User: The target is the translation elongation factor-like protein from Velamenicoccus archaeovorus.

Target sequence: MAEKEIGVISHYFGKVSVGIIALNDTLKAGETIHIKGAHDDFMQKVESMQIEHADVKEAKKGDAVGIKVAHPVHEHDKVYKIIA

Starting nanobody, numbered sequentially along the chain: QVKLQESGGGLVQPGESLTLSCAVSVRLSSRFFLGWYRQAPGKQREMVASISGSGKTYYLDSVKGRFTVSRDNTKNTVKLQMNSLKPEDTAIYYCNALYVYSGSWKQYWGQGTQVTVSS

Predicted structure:
Amino acid sequence: MAEKEIGVISHYFGKVSVGIIALNDTLKAGETIHIKGAHDDFMQKVESMQIEHADVKEAKKGDAVGIKVAHPVHEHDKVYKIIA
Amino acid sequence: QVKLQESGGGLVQPGESLTLSCAVSVRLSSRFFLGWYRQAPGKQREMVASISGSGKTYYLDSVKGRFTVSRDNTKNTVKLQMNSLKPEDTAIYYCNALYVYSGSWKQYWGQGTQVTVSS
């Protein structure tokens, strides 16, 4: 499976398990991402996304998008999108 | 309302250096994730460098080793030191601030400063 770097984790809200991605490429609901850093390495589907508490189906370069994460993440973990 | 104002752009020759500065209108704290983006003619905006509230940094692969991002919370400034500039670094450079508060976040953008690298 090929993957493309799309951004970094800019913040993690641990109490609600939400990671904020500072995007450097597009991301759509339903896509699979790989979050990878010094202590984190896992894949998950993006079920829903929020920008400033508004649900969005698509986010673009420069957006800060919130997603529910299956595991804890850390600032500057790299985020990749799986490409078929 | 957070306001960001970039400065330090200009026209330079390949191999030269520039320092971009971004003045932030509010007191900086660890609640700010700060960065620099650029947009070249005909291309989409891309993140060049970022620096977290704890001081961790990220760089786009094509600028690693040449660019350095820093922040000074006492002077409310973010800087991008750009060394060994190449024509492909020509772009409008934007300061970006991501403020994190009470389970929420908000982005702010500067108006941008032009960097032109020519032979």
């Amino acid at each position: 499976m090929a993957e493309k770097e799309i951004g970094v984790i800019s913040h993690y809200f641990g109490k609600v398990s939400v990671g904020i991605i500072a995007l450097n490429d597009t991301l759509k609901a339903g896509e699979t991402i790989h979050i990878k850093g010094a202590h984190d390495d896992f894949m998950q589907k993006v079920e829903s996304m929020q920008i400033e508490h508004a649900d969005v189906k698509e986010a673009k370069k420069g957006d800060a998008v919130g997603i529910k994460v299956a595991h804890p993440v850390h600032e500057h973990d790299k985020v990749y999108k799986i490409i078929a | 309302q957070v306001k960001l104002q970039e400065s330090g752009g200009g026209l330079v020759q390949p191999g030269e250096s520039l320092t971009l500065s971004c003045a932030v209108s509010v007191r900086l704290s660890s609640r700010f994730f700060l960065g620099w983006y650029r947009q070249a003619p005909g291309k989409q905006r891309e993140m060049v460098a970022s620096i977290s509230g704890s001081g961790k940094t990220y760089y786009l692969d094509s600028v690693k080793g040449r660019f350095t991002v820093s922040r000074d919370n006492t002077k409310n400034t973010v800087k991008l030191q750009m060394n060994s500039l190449k024509p492909e670094d020509t772009a409008i450079y934007y300061c970006n601030a991501l403020y994190v508060y009470s389970g929420s976040w908000k982005q702010y953008w500067g108006q941008g400063t032009q960097v032109t690298v020519s032979s």

Model: All structures and effects described here are computed predictions, assessed where the two proteins meet, rather than measurements.

User: What does Phe33→Gln do in the nanobody's CDR1?

Model: It is predicted to destabilize the complex. Phe33 rests against the target's Ser10 and His76, while the mutant cannot be placed reliably, perhaps because glutamine does not replace that packing. The starting design remains the parent.

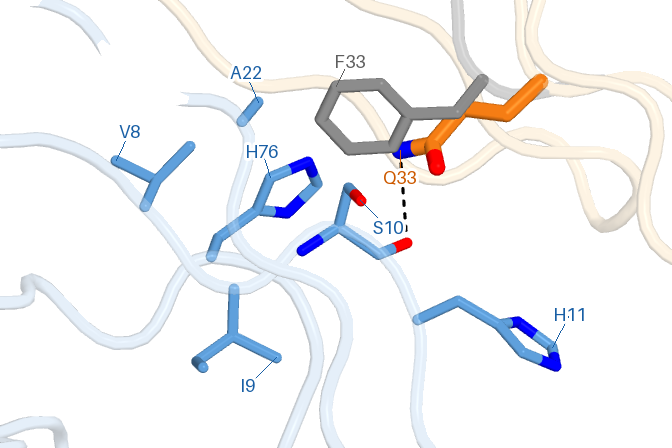
Phe33→Gln near target Ser10, His11 and His76, with the old side chain gray, the new one orange and target residues blue. These views use one predicted model apiece and draw its polar contacts as dashes; the description keeps to bonds found in a majority of the models.

User: And Gly103→Tyr, in CDR3?

Model: This mutation is predicted to stabilize the complex, and the mutant becomes the parent. Glycine only grazes target Phe13 and His53. Tyrosine packs against Phe13 and Val16, and its backbone hydrogen-bonds to His53, while binder Trp105 gains contact with target Ala64. The ring probably covers a hydrophobic patch that glycine leaves exposed.

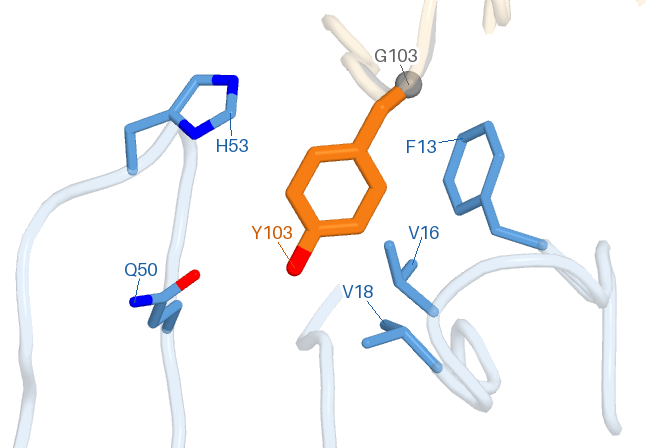
Gly103→Tyr near target Phe13, Val16 and His53.

User: What about Phe33→Lys?

Model: The prediction is a more stable complex, so lysine is carried forward. Packing on target Ser10 gives way to contacts with His11 and Glu75, including a hydrogen bond to the first and a salt bridge to the second. These apparently outweigh the framework's lost contacts with target Ala22, Asn24 and Lys61.

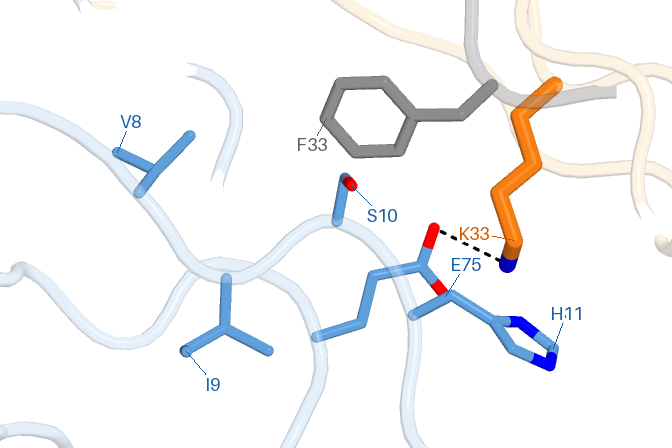
Phe33→Lys near target Ser10, His11 and Glu75.

User: How does Leu98→Pro fare in CDR3?

Model: It is predicted to destabilize the complex greatly, so leucine stays. Leu98 lies against target Ser10, whereas the mutant has no dependable binding mode. Proline lacks a backbone NH and may distort the base of the loop.

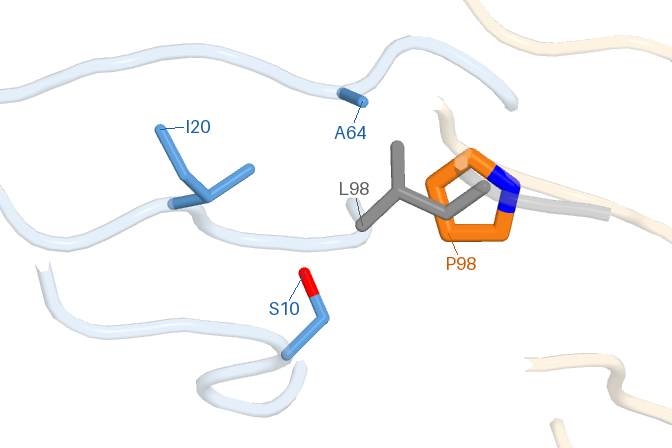
Leu98→Pro, overlaid on the parent's pose, near target Ser10, Ile20 and Ala64.

User: And Ser52→Tyr, in CDR2?

Model: Predicted stability is essentially unchanged, and serine stays. It has no consistent partner, while tyrosine packs against and hydrogen-bonds to target Glu75 and His76. Why these additions bring no benefit is unclear.

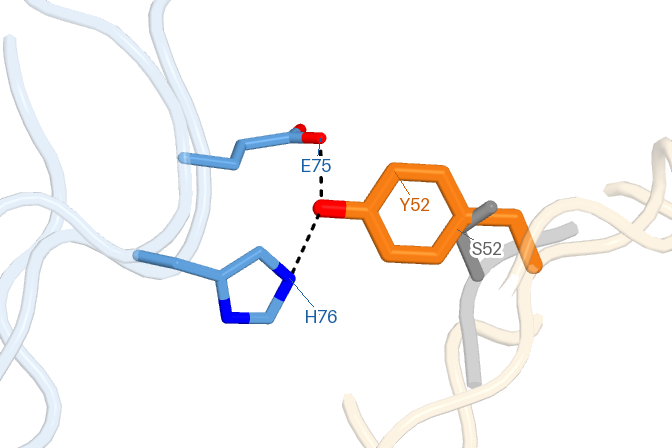
Ser52→Tyr near target Glu75 and His76.

User: What happens with Val100→Phe, in CDR3?

Model: The complex is predicted to be less stable, so valine is retained. Both residues contact target His11 and Phe13, but binder Lys33 loses its packing on His11. The larger ring may crowd that shared site.

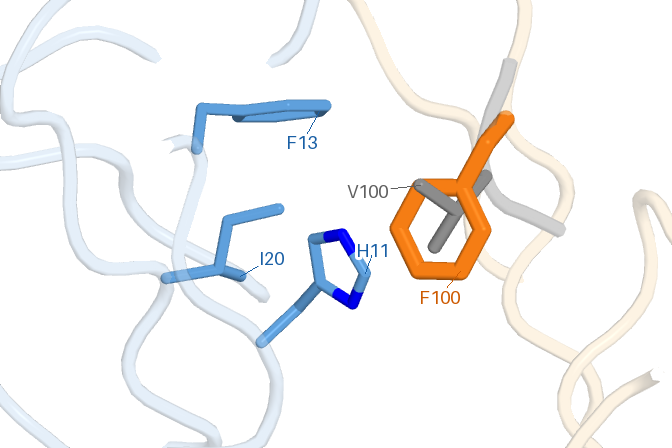
Val100→Phe near target His11, Phe13 and Ile20.

User: And Tyr58→Gln, in CDR2?

Model: This is predicted to be about neutral, and the parent stands. Either side chain lies against target His76, suggesting that a ring is optional here. A new hydrogen bond from binder Gln39 to target Lys61 brings no clear gain.

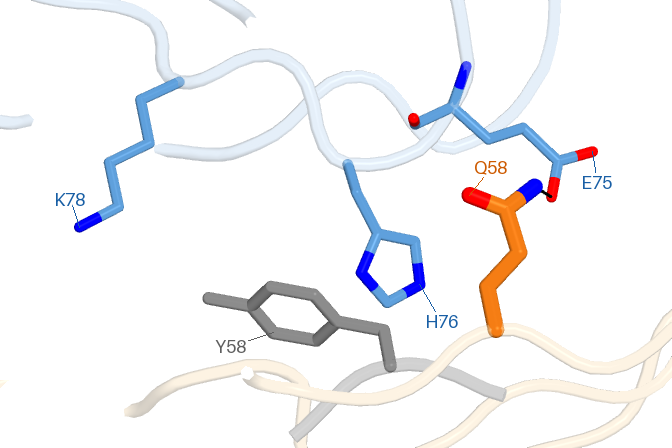
Tyr58→Gln near target Glu75, His76 and Lys78.

User: What does Trp105→Leu do in CDR3?

Model: A large destabilization is predicted, so tryptophan stays. It contacts target Phe13, Ile20, Gln50, Ala64 and Gly66 and hydrogen-bonds to the Ala64 backbone. The mutant's placement is uncertain, plausibly because leucine has neither the broad ring nor its NH donor.

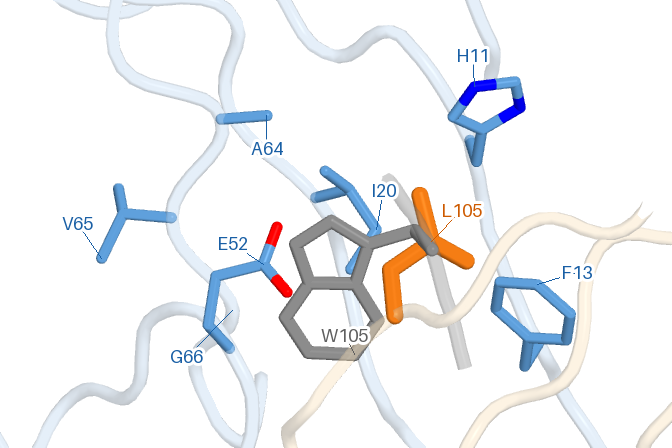
Trp105→Leu near target Phe13, Ile20, Ala64 and Gly66.

User: How about Lys33→Leu?

Model: It is predicted to destabilize the complex sharply and is discarded. Leucine packs against target Ser10 but gives up the His11 hydrogen bond and Glu75 salt bridge. Hydrophobic contact seems a poor substitute for that pairing.

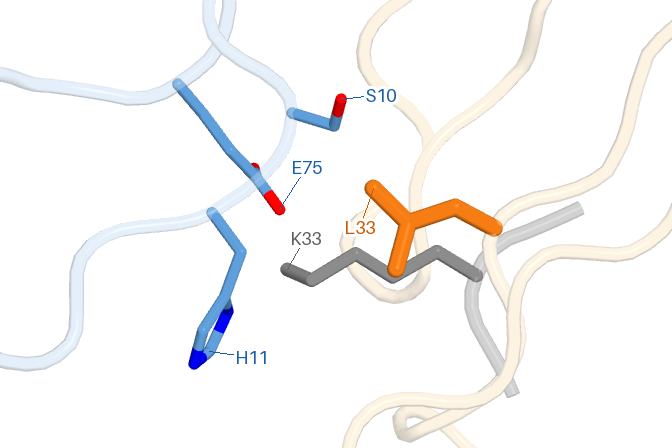
Lys33→Leu near target Ser10, His11 and Glu75.

User: And Ser104→Pro, in CDR3?

Model: Predicted stability falls steeply, leaving the parent in place. Serine touches and hydrogen-bonds to target His53, while the mutant finds no convincing arrangement. Proline removes the hydroxyl and may bend the backbone between binder Tyr103 and Trp105.

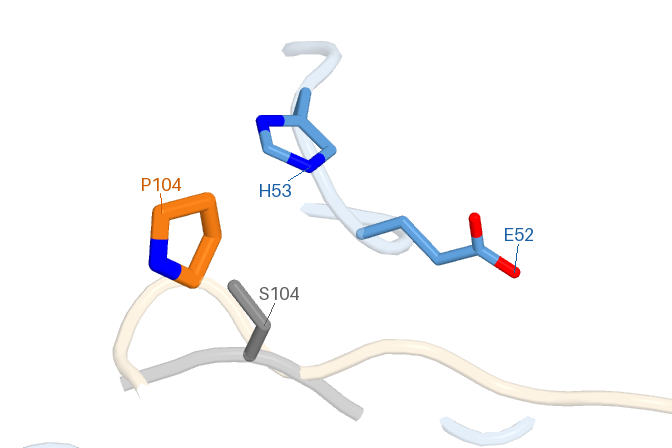
Ser104→Pro near target Glu52 and His53.

User: What comes of Leu98→Phe?

Model: This mutation is predicted to destabilize the complex strongly, so Leu98 stays. Its contact with target Ser10 gives way to an ill-defined interface. Together with the proline result, this suggests a site sensitive to shape, where a ring may be too bulky.

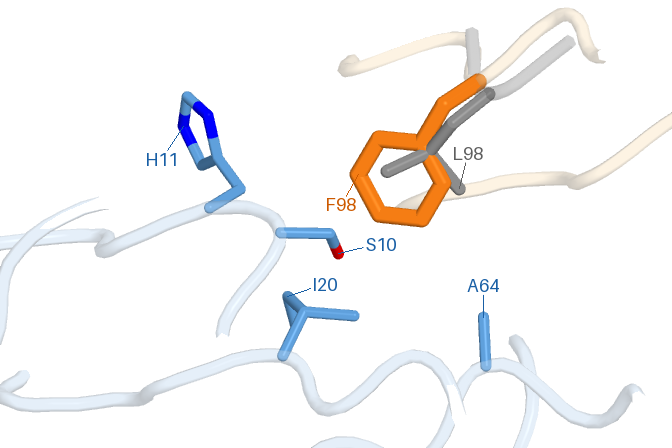
Leu98→Phe near target Ser10, His11, Ile20 and Ala64.

User: And Ser102→Val, in CDR3?

Model: It is predicted to stabilize the complex and joins the parent. The contacts do not explain why: serine only brushes target Phe13, and valine has no persistent partner. Binder Met47 even loses contact with target Val8, and binder Ser104 its hydrogen bond to target His53.

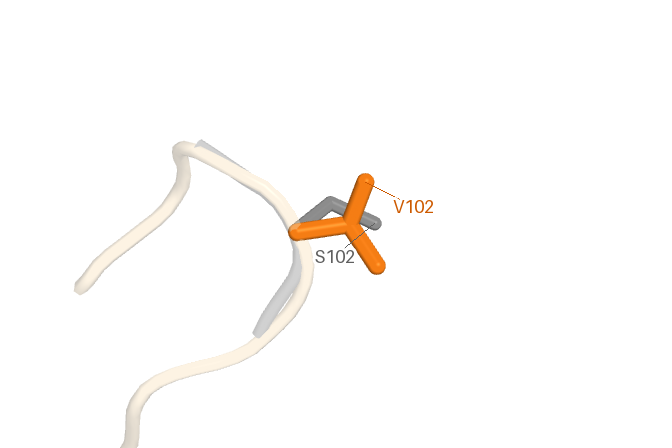
Ser102→Val, with no target residue close enough to draw.

User: What about Lys33→Ser?

Model: The modelled complex is far less stable, so lysine remains. The links to target His11 and Glu75 give way to an unreliable placement. Serine is short and uncharged, which supports the idea that reach and positive charge matter here.

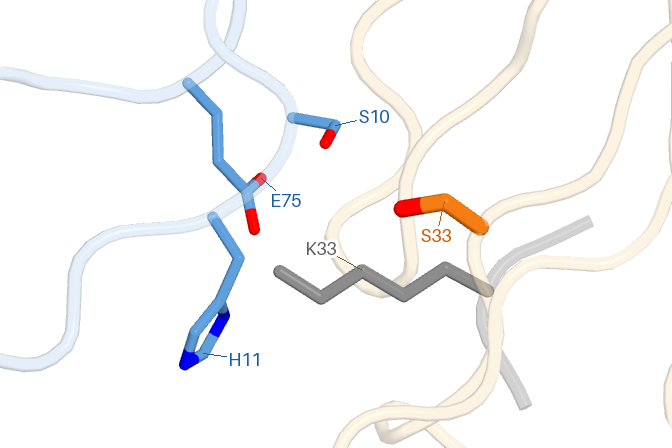
Lys33→Ser near target Ser10, His11 and Glu75.

User: How does Tyr103→Asn fare?

Model: It is predicted to destabilize the complex and is dropped. Asparagine keeps the contact with target Val16 and the backbone hydrogen bond to His53, but loses tyrosine's packing against Phe13 and Lys15. The ring itself therefore seems to contribute.

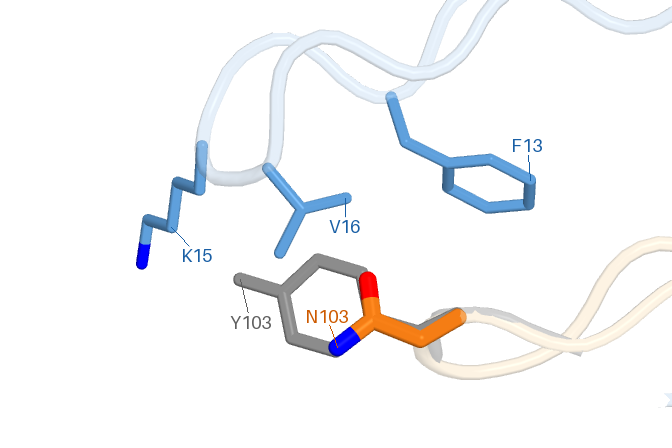
Tyr103→Asn near target Phe13, Lys15 and Val16.

User: And Gln107→Asn, in CDR3?

Model: Computed stability hardly moves, so glutamine stays. Both amides hydrogen-bond to the backbone of target Gly62 and contact Ala64, suggesting that either length works.

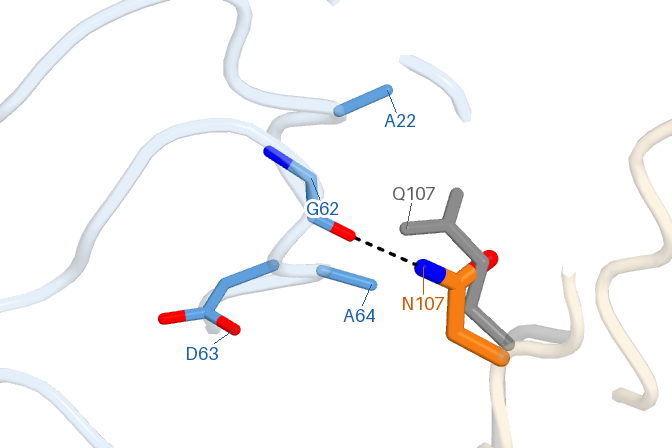
Gln107→Asn near target Gly62, Asp63 and Ala64.

User: What does Gln107→His do?

Model: It is predicted to destabilize the complex severely, and the parent is retained. Histidine packs against target Ala22 and Ala64 but loses the Gly62 backbone bond, which its rigid ring may be unable to line up. Binder Tyr103 also loses contact with target Lys15.

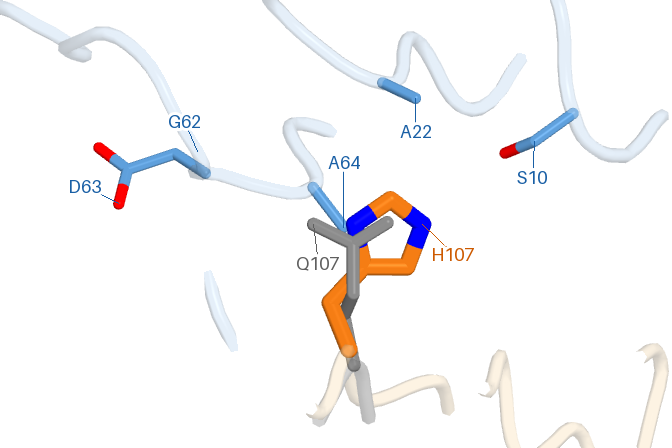
Gln107→His near target Ala22, Gly62 and Ala64.

User: And Ser50→Ala, in CDR2?

Model: Destabilization is predicted, so serine stays. Without the hydroxyl, the hydrogen bond to target His76 dwindles to a glancing contact. Binder Lys33 also loses packing on target Glu75, and binder Arg45 its backbone bond to target Asn24, so the cost may be spread out.

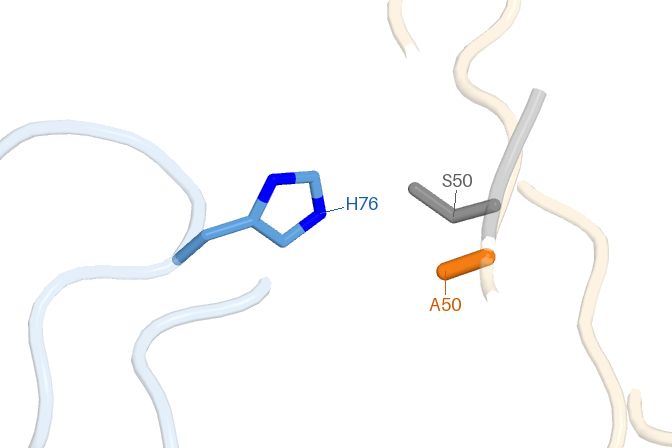
Ser50→Ala near target His76.

User: What happens with Val100→Asp?

Model: The complex is predicted to be much less stable, and valine is kept. Aspartate still touches target Phe13 but loses His11, the nanobody shifts, and its Lys33 no longer hydrogen-bonds to target His11. Placing a charge against this largely nonpolar patch is probably costly.

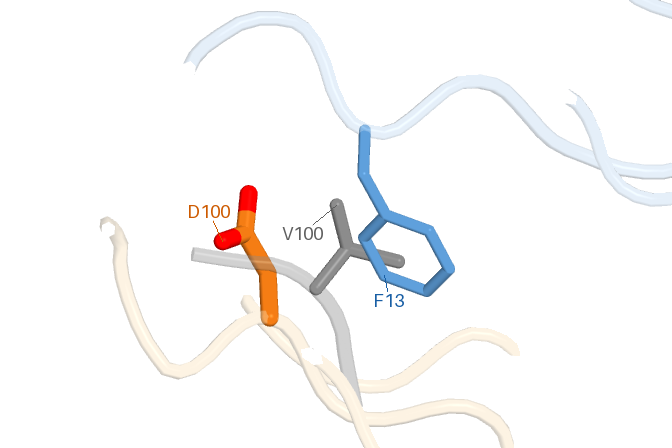
Val100→Asp near target Phe13, with the parent overlaid on the mutant's pose.

User: And Ser104→Thr?

Model: This is predicted to stabilize the complex and is adopted. In this parent serine merely touches target His53, whereas threonine hydrogen-bonds to it, perhaps because branching orients the hydroxyl. Binder Gln107 gains a bond to the backbone of target Asp63, although binder Ser50 loses its bond to target His76, and binder Arg45 nears the similarly charged target Lys61.

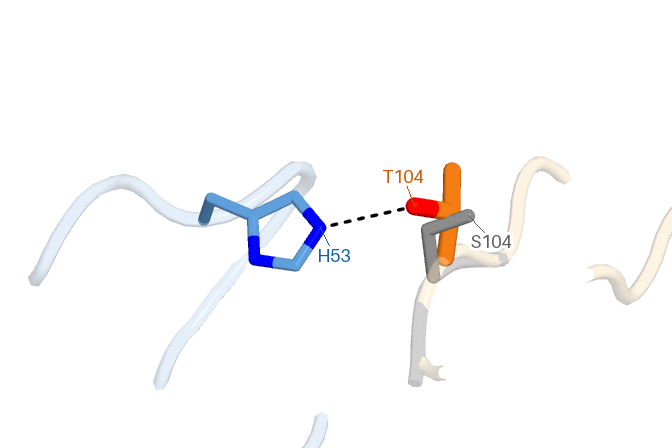
Ser104→Thr near target His53.

User: Which design is best overall?

Model: Phe33→Lys/Ser102→Val/Gly103→Tyr/Ser104→Thr, which is predicted to form a far more stable complex than the starting nanobody, with a confidently modelled interface.

Its sequence is: QVKLQESGGGLVQPGESLTLSCAVSVRLSSRFKLGWYRQAPGKQREMVASISGSGKTYYLDSVKGRFTVSRDNTKNTVKLQMNSLKPEDTAIYYCNALYVYVYTWKQYWGQGTQVTVSS

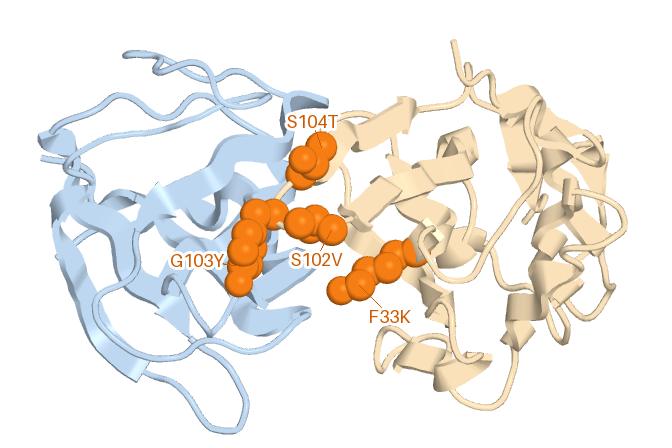
The final complex, with the target pale blue, the binder pale orange and the mutated side chains as orange spheres.

User: What does this target want from a binder?

Model: The predictions favor a CDR3 that covers the hydrophobic surface around target Phe13, with tryptophan at 105, an aromatic ring at 103 and a compact, nonpolar valine at 100, supported by leucine at 98. Around that core, they favor lysine at 33 for target His11 and Glu75, threonine at 104 for target His53, and an amide at 107 for the backbone of target Gly62. Valine is preferred at 102 for unclear reasons, and serine over alanine at 50, while 52 and 58 tolerate the substitutions tried.

They disfavor proline at 98 or 104, phenylalanine at 98 or 100, negative charge at 100, histidine at 107, smaller replacements for the rings at 103 and 105, and uncharged substitutes for Lys33.